Interviewer: A phenylalanine stands out from a helix in the middle of this site on a bacterial carboxymuconolactone decarboxylase, and a 94-residue minibinder sits over it.

The target sequence is: MFAPGYYVTAELRVKNPEQVMQARKALALLADKTLHEAGCSIFTVHQDAAEPTRFLLWERFDDEAAFKQHFLEAHTQDYLALDLTEVVQYWVSDVVAPAGA

The starting binder, our first template, is: SLSPKNKKIRKQIIGLLKKFKKAWDAGDEKRQKKLFLKMLRLRMKMEGIDPNKPISEETFKALFATFRFAKAMGYGNDYEFLVELLATLAKRLQ

A model of the two together, with the target as the first chain:
């Protein structure tokens, strides 16, 4: 049950393997605060089952403007300032209408 | 609305953003840092913050990491957004 929107899927890599637990905590805090943004409805953090430095973020914003606003939020900039992760790749997508819609 | 002085500074920042993109595409991190510092100090001036205020290495690294991450998420050519991102980063130096 996914509403139409501006979906972002990001693969992040923790730069220093000794900082994986720190990154888990920081990403959890980021997700908690991001879900309070009026324009965000999904922001979930997943760690790869096999590679502990690999994380996948599953995000939904109302539109691109809401996603851009997310980068201007203090909690986002607090996380990014820690410089714990790098972007490996990302996708912007939307829901394909169900059959018979 | 922007004063004539601030409109000029904003245009300078956009010019530097284009140079930053070239340094990014070339993998030239040293030039990226120099250009980012230039843009940041110009933006501080627009925000009424002393453009010569000392910036610690730790603070610079944090602000630069934030800027680079936004660029890595696909906003490298969105100069209007990057100008606004610079505003929020400069304000963290107040």
């Amino acid at each position: 049950m996914f509403a139409p929107g501006y979906y972002v899927t990001a693969e992040l890599r923790v730069k220093n393997p000794e900082q994986v637990m720190q990154a888990r905590k920081a990403l959890a805090l980021l997700a908690d605060k991001t879900l309070h943004e009026a324009g965000c409805s999904i922001f979930t953090v997943h760690q790869d089952a096999a590679e502990p430095t690999r994380f996948l973020l599953w995000e939904r914003f109302d539109d691109e403007a809401a996603f851009k606003q997310h980068f201007l939020e203090a909690h986002t900039q607090d996380y990014l300032a820690l410089d714990l992760t790098e972007v490996v790749q990302y996708w912007v997508s939307d829901v394909v209408a169900p059959a018979g819609a | 609305s922007l004063s004539p002085k601030n409109k000029k500074i904003r245009k300078q920042i956009i010019g530097l953003l284009k140079k930053f993109k070239k340094a990014w595409d070339a993998g030239d991190e040293k030039r990226q840092k120099k250009l980012f510092l230039k843009m940041l100090r110009l933006r501080m001036k627009m925000e009424g913050i002393d453009p010569n205020k000392p910036i610690s290495e730790e603070t610079f690294k944090a602000l630069f990491a934030t800027f680079r991450f936004a660029k890595a998420m696909g906003y490298g050519n969105d100069y209007e957004f990057l100008v606004e991102l610079l505003a929020t980063l400069a304000k963290r130096l107040q």

How do they meet?

Designer: All structures and binding outcomes here are computational estimates, and none has been measured. The binder's third helix lies across that phenylalanine, target F71, and nearby target L12, L80 and V87. The following loop reaches target K68, and the fourth helix runs past target L72, Q77 and D78. Each round is compared with the template, the best design so far.

Interviewer: Tell me if K91R compromises binding.

Designer: No, predicted binding is intact, at about the same level. Neither lysine nor arginine makes steady contact with the target from this spot on the fourth helix. The template keeps K91.

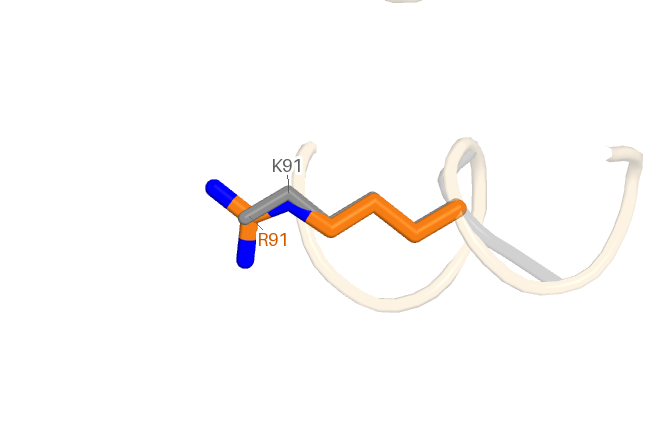
Close-up of K91R, with the old side chain gray and the new one orange; target residues, blue in these views, are too distant to be drawn here. The close-ups each come from a single predicted structure, whose polar contacts are dashed; the discussion ignores those that don't recur across predictions.

Interviewer: How does binding shift, if at all, with A70V?

Designer: It shifts sharply upward in the prediction. On the third helix, both alanine and valine rest against target F71. Valine's extra methyl groups probably fit the ring more snugly, although binder T66 loses target Q77 and binder F81 loses target F71. V70 joins the template.

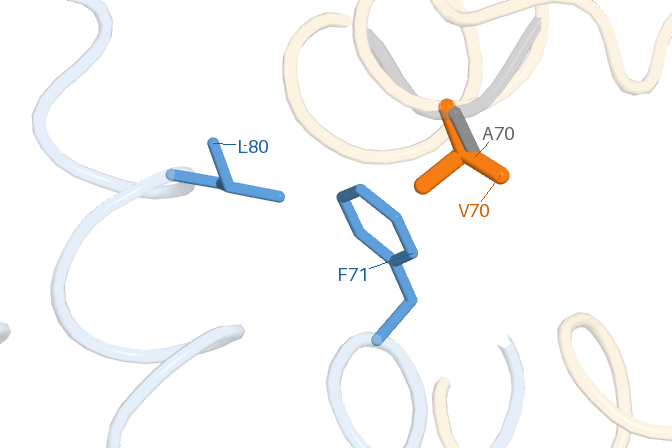
Close-up of A70V with target F71 and L80.

Interviewer: I'm curious whether D78Q/L85F leaves the target bound more firmly than the template does.

Designer: No, far less firmly, as modelled. In the binder's loop, D78 has a salt bridge to target K68, which glutamine trades for hydrogen bonds to target E64 and K68. On the fourth helix, L85 touches target L72, whereas phenylalanine meets target F71 and Q77. Binder Y75 also loses its hydrogen bond to target E64, and binder R92 its packing against target Q77. Either the lost charge pair or the bulky ring could be responsible, and neither substitution is kept.

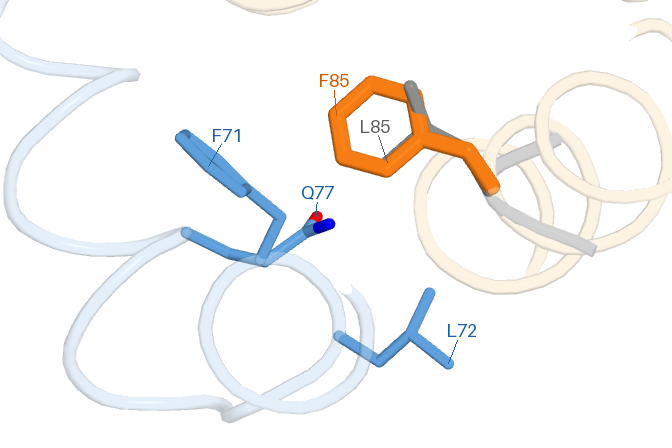
Close-up of L85F with target F71, L72 and Q77.

Interviewer: Is R92L harmful or helpful?

Designer: Very harmful, the prediction suggests. From the fourth helix, arginine lies along target Q77 and forms a salt bridge with target D78. Leucine, shorter and uncharged, holds on to neither. Nearby, binder T88 loses both its contact with target L72 and its hydrogen bond to target Q77, so this whole end of the interface seems to loosen. R92 stays.

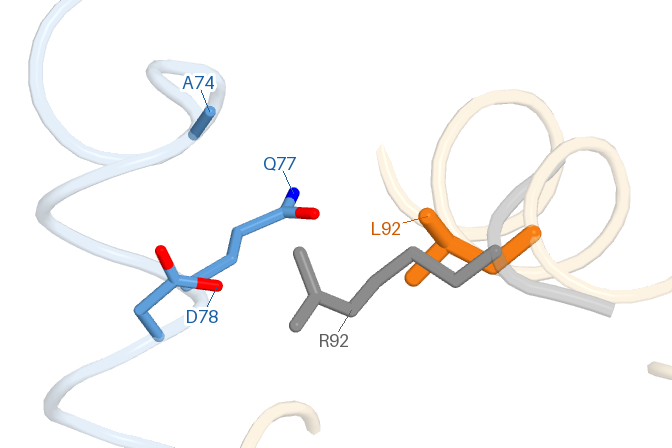
Close-up of R92L with target A74, Q77 and D78.

Interviewer: Claim: the T66I variant is a better binder than the template. Agree or disagree?

Designer: Agree, it is predicted to bind better. Threonine at this third-helix position touches only target L80, while isoleucine spans target Q77, L80 and A81. A larger, wholly nonpolar side chain likely suits that mostly greasy stretch of helix better than one bearing a hydroxyl. I66 is carried forward alongside V70.

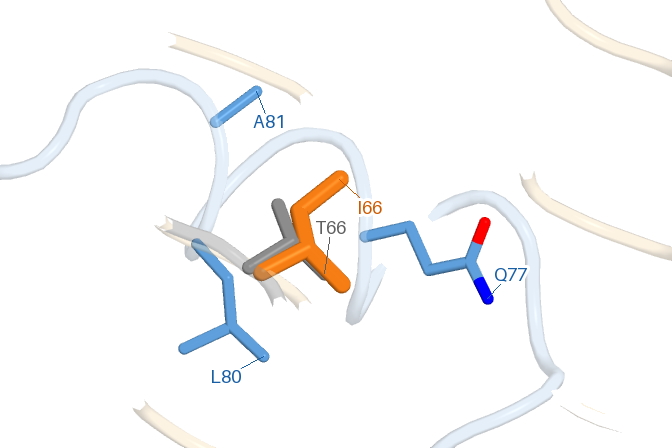
Close-up of T66I with target Q77, L80 and A81.

Interviewer: Tell me if F69M/A72I compromises binding.

Designer: Yes, computed binding is compromised. Both sit on the third helix. Binder F69 nestles among target L12, F71, L80 and V87, of which methionine retains only L80 and V87. Binder A72 touches target V87, but isoleucine merely grazes target Y90. Elsewhere, binder A65 leaves target D83, while binder M73 gains a backbone hydrogen bond to target Y90 and binder Y75 settles against target E64. An underfilled pocket is a plausible cause, though the effects can't be separated. The template is unchanged.

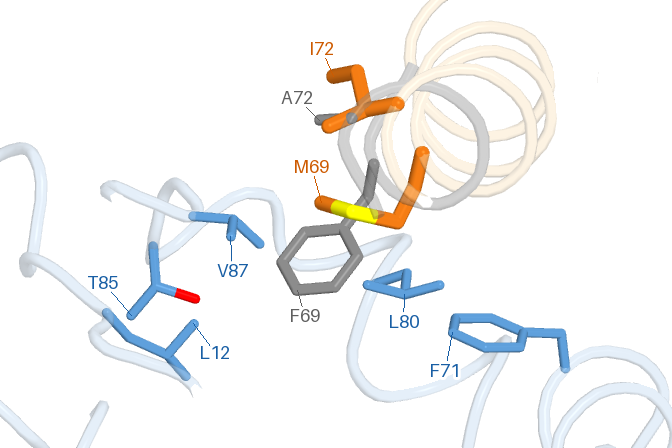
Close-up of F69M/A72I with target L12, F71, L80, T85 and V87.

Interviewer: Could you tell me how binding shifts, if at all, with V70W?

Designer: It shifts steeply downward in the model. Tryptophan keeps valine's contact with target F71 and also reaches target K68, and binder M73 gains the backbone bond to target Y90. But binder F69 loses target L12. I infer that the large ring props the helix away and unseats its neighbour.

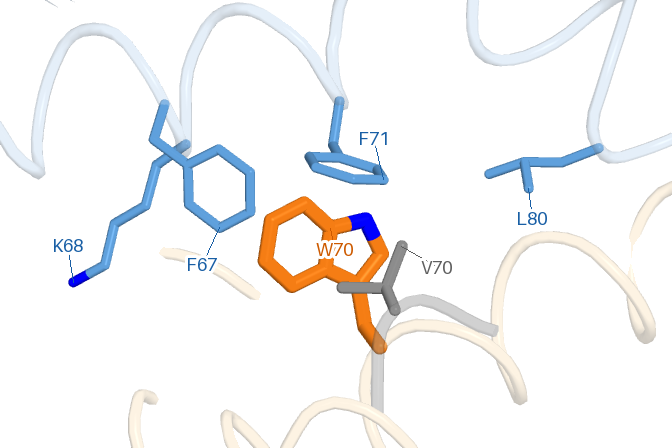
Close-up of V70W with target F67, K68, F71 and L80.

Interviewer: Does A65N/F69V leave the target bound more firmly than the template does?

Designer: No, less firmly, by prediction. On the third helix, asparagine keeps alanine's contact with target D83 and adds hydrogen bonds to it and to the backbone of target L80. Binder M73 and Y75 gain contacts too. Valine, however, reaches only target L80 in the pocket that F69 fills, and binder A72 loses target V87. The new polar contacts may not repay the lost packing, but this round alone can't apportion blame. Both are dropped.

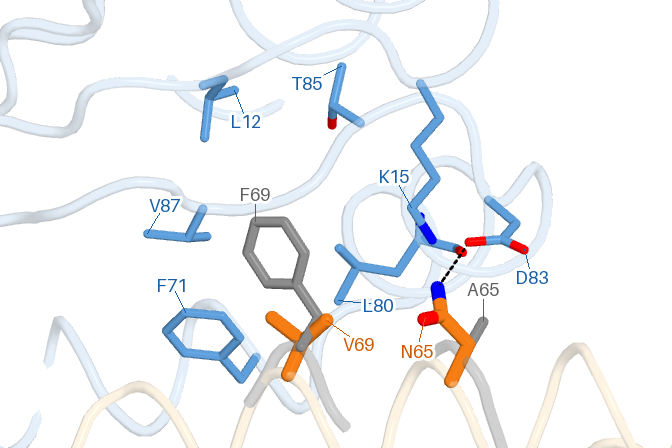
Close-up of A65N/F69V with target residues including L12, F71, L80, D83 and V87.

Interviewer: Is V70F harmful or helpful?

Designer: Harmful, apparently, and by a wide predicted margin. Phenylalanine touches target F71 as valine does, but binder F69, A72 and M73 lose target L12, V87 and F71 respectively, even as M73 gains its backbone bond. Taken with tryptophan, this suggests room for a small branched side chain and too little for a ring. V70 stays.

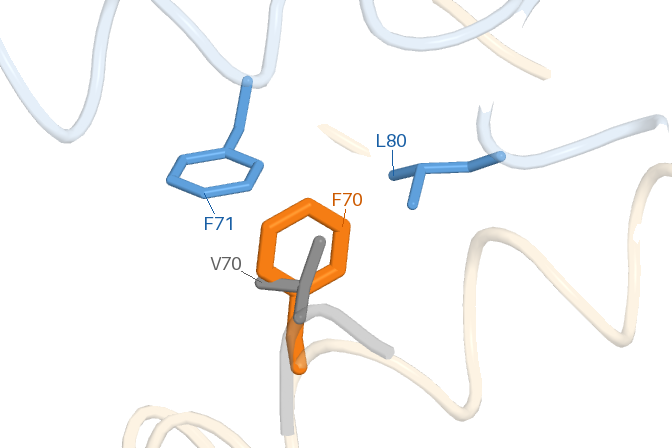
Close-up of V70F with target F71 and L80.

Interviewer: Claim: I66M/R92Y binds better than the template. Agree or disagree?

Designer: Disagree; it is expected to bind far worse. Methionine covers target Q77, L80 and A81 just as isoleucine does. Tyrosine replaces arginine's salt bridge to target D78 with a hydrogen bond and no longer lies against target Q77. Given R92L, I suspect the missing arginine, although the more flexible methionine may contribute. The template takes neither.

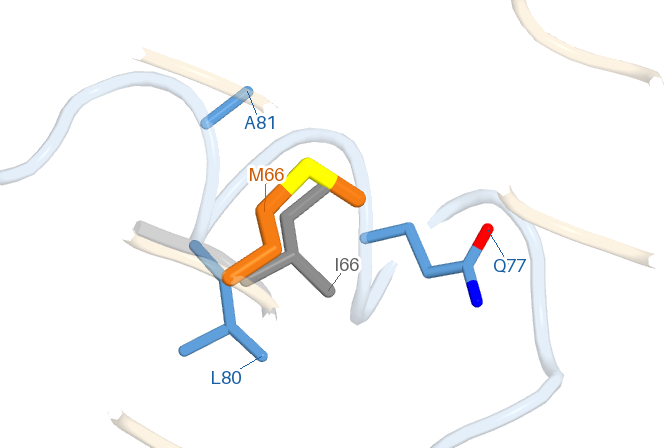
Close-up of I66M with target Q77, L80 and A81.

Interviewer: Tell me if T88S compromises binding.

Designer: No, modelled binding is about the same. Serine preserves the hydroxyl that bonds from the fourth helix to target Q77. Without threonine's methyl group it loses target L72, and binder D78 comes near the like-charged target E64, but neither change seems to cost much. With no clear gain, T88 remains.

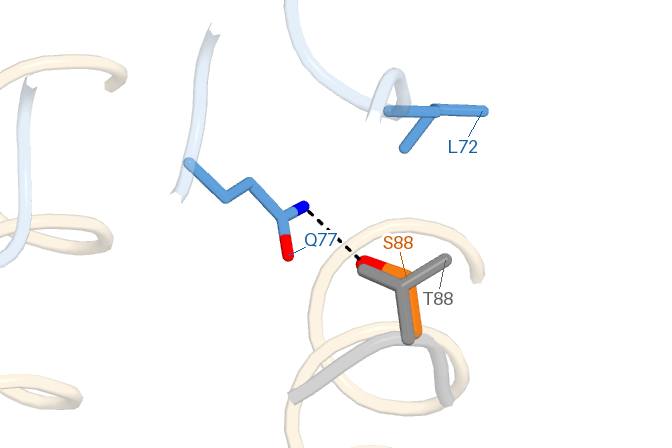
Close-up of T88S with target L72 and Q77.

Interviewer: Which way does binding shift, if at all, with A65W?

Designer: Predicted binding shifts downward. Tryptophan exchanges alanine's contact with target D83 for a hydrogen bond to the backbone of target L80, and binder M73 gains its backbone bond. Meanwhile binder F69, A72 and E84 come away from target L12, V87 and L72 respectively. Bulk at this edge probably disturbs the fit further in, and the template keeps A65.

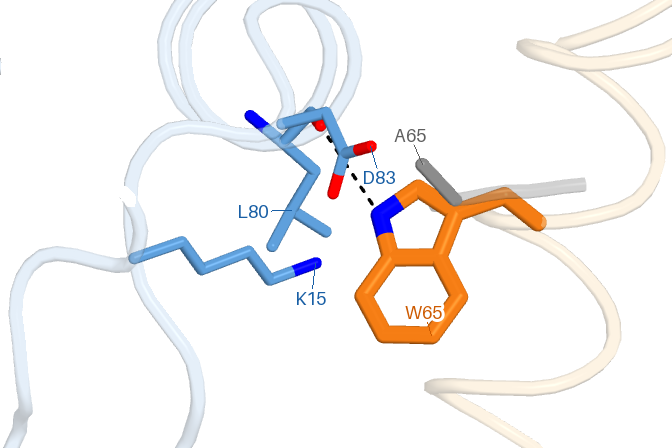
Close-up of A65W with target K15, L80 and D83.

Interviewer: I'd appreciate your insight on whether F69V alone holds the target more firmly.

Designer: No, less firmly, according to the prediction. Valine retains target L80 but gives up target L12, F71 and V87. Binder A72 also slips off target V87, while binder M73 again gains its backbone bond. So this substitution is costly even without A65N, presumably because valine is too short to span the pocket. F69 stays.

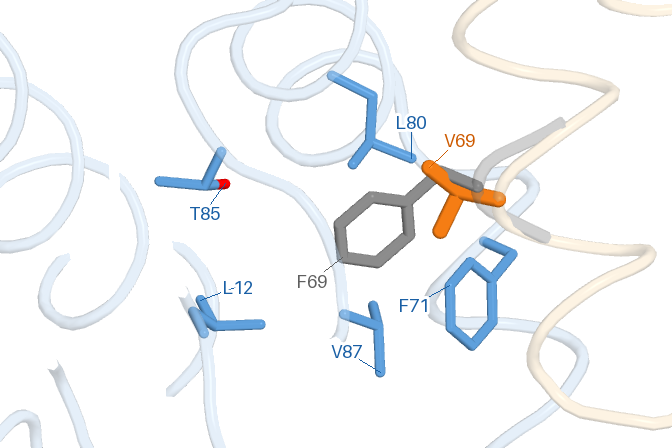
Close-up of F69V with target L12, F71, L80, T85 and V87.

Interviewer: Is A62G/K71M harmful or helpful?

Designer: Helpful, going by the prediction. Both positions are on the binder's third helix. A62 rests on target A81, which glycine only brushes, and neither lysine nor methionine at binder position 71 steadily touches the target. Binder M73 gains the backbone bond to target Y90, but that also appears in variants that fare worse. The contacts don't explain the gain, and neither substitution can take sole credit. Both enter the template.

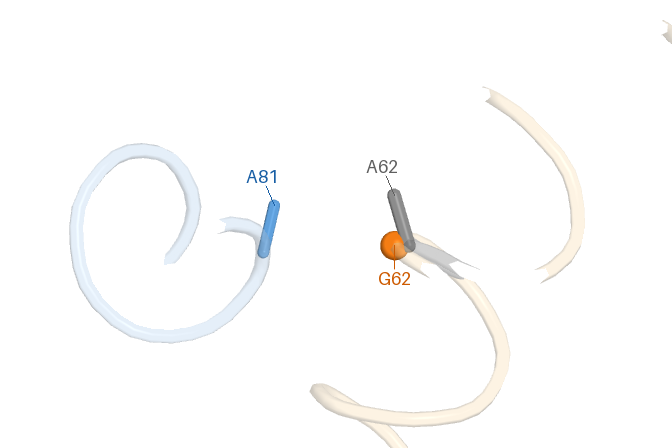
Close-up of A62G with target A81.

Interviewer: Claim: the E29K variant is a better binder than this template. Agree or disagree?

Designer: Disagree; it is computed to be about equal. This second-helix position has no lasting target contact with either charge. Binder M73 loses its contact with target F71, with little apparent effect. E29 is retained.

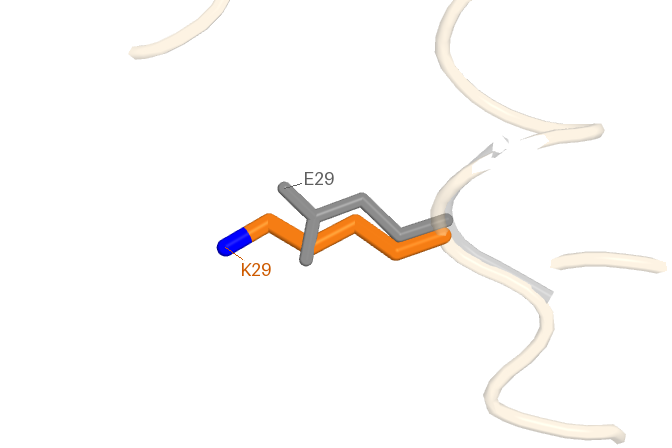
Close-up of E29K, with no target residue near enough to be drawn.

Interviewer: Tell me if A65R compromises binding.

Designer: Yes, predicted binding is weaker. Arginine touches target D83 as alanine does, adding a salt bridge to it and a hydrogen bond to the backbone of target A81. Yet binder I66, F69 and A72 lose target A81, L12 and V87 respectively. As with tryptophan, a large side chain here seems to win polar contacts at the expense of nonpolar packing. A65 stays.

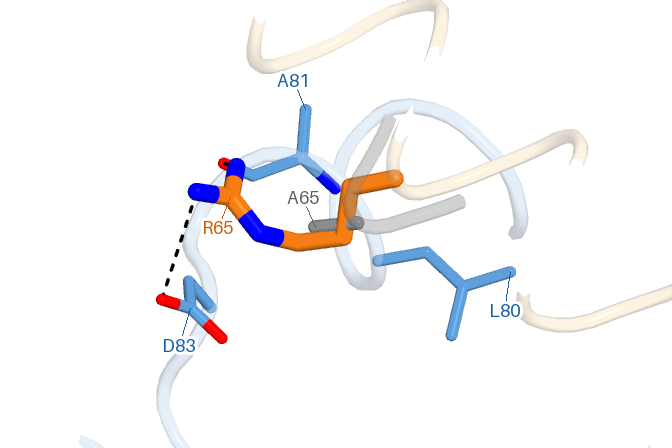
Close-up of A65R with target L80, A81 and D83.

Interviewer: Which design comes out best overall?

Designer: The one carrying A62G/T66I/A70V/K71M. It is predicted to bind far better than the start, and its interface is modelled with confidence.

Its sequence is: SLSPKNKKIRKQIIGLLKKFKKAWDAGDEKRQKKLFLKMLRLRMKMEGIDPNKPISEETFKGLFAIFRFVMAMGYGNDYEFLVELLATLAKRLQ

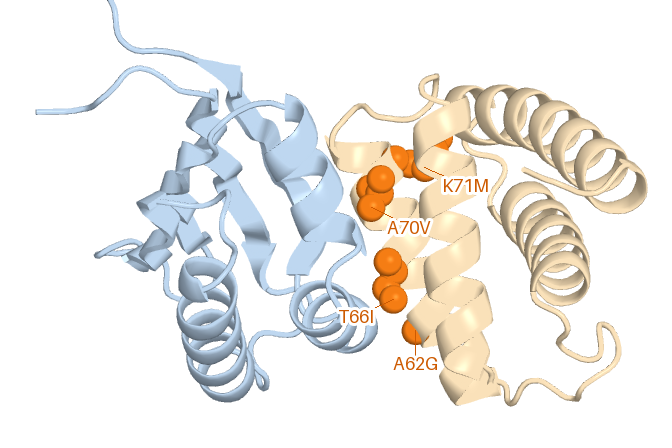
The whole final complex, with the target pale blue, the binder pale orange and side chains that differ from the start as orange spheres.

Interviewer: What does this target want from a binder?

Designer: The predictions favor a closely fitted nonpolar face on the third helix. That means isoleucine at 66 against target Q77, L80 and A81, phenylalanine at 69 among target L12, F71, L80 and V87, and valine at 70 on target F71. Small alanines at 65 and 72 flank them, and binder M73 reaches target F67, F71, V87 and Y90. Binder G62 and M71 are favored as a pair, for unclear reasons.

Around that core, they favor keeping binder R92 paired with target D78. The best design also pairs binder D78 with target K68 and sets binder L85 on target L72, though those positions are only varied together. Binder Y75 and F81 add aromatic packing, and either threonine or serine at 88 supplies a hydroxyl for target Q77.

The predictions argue against rings at binder position 70, large side chains at 65, smaller ones at 69 and losing the arginine at 92. Here, an extra hydrogen bond or salt bridge looks like a poor trade when it pulls the nonpolar core out of place.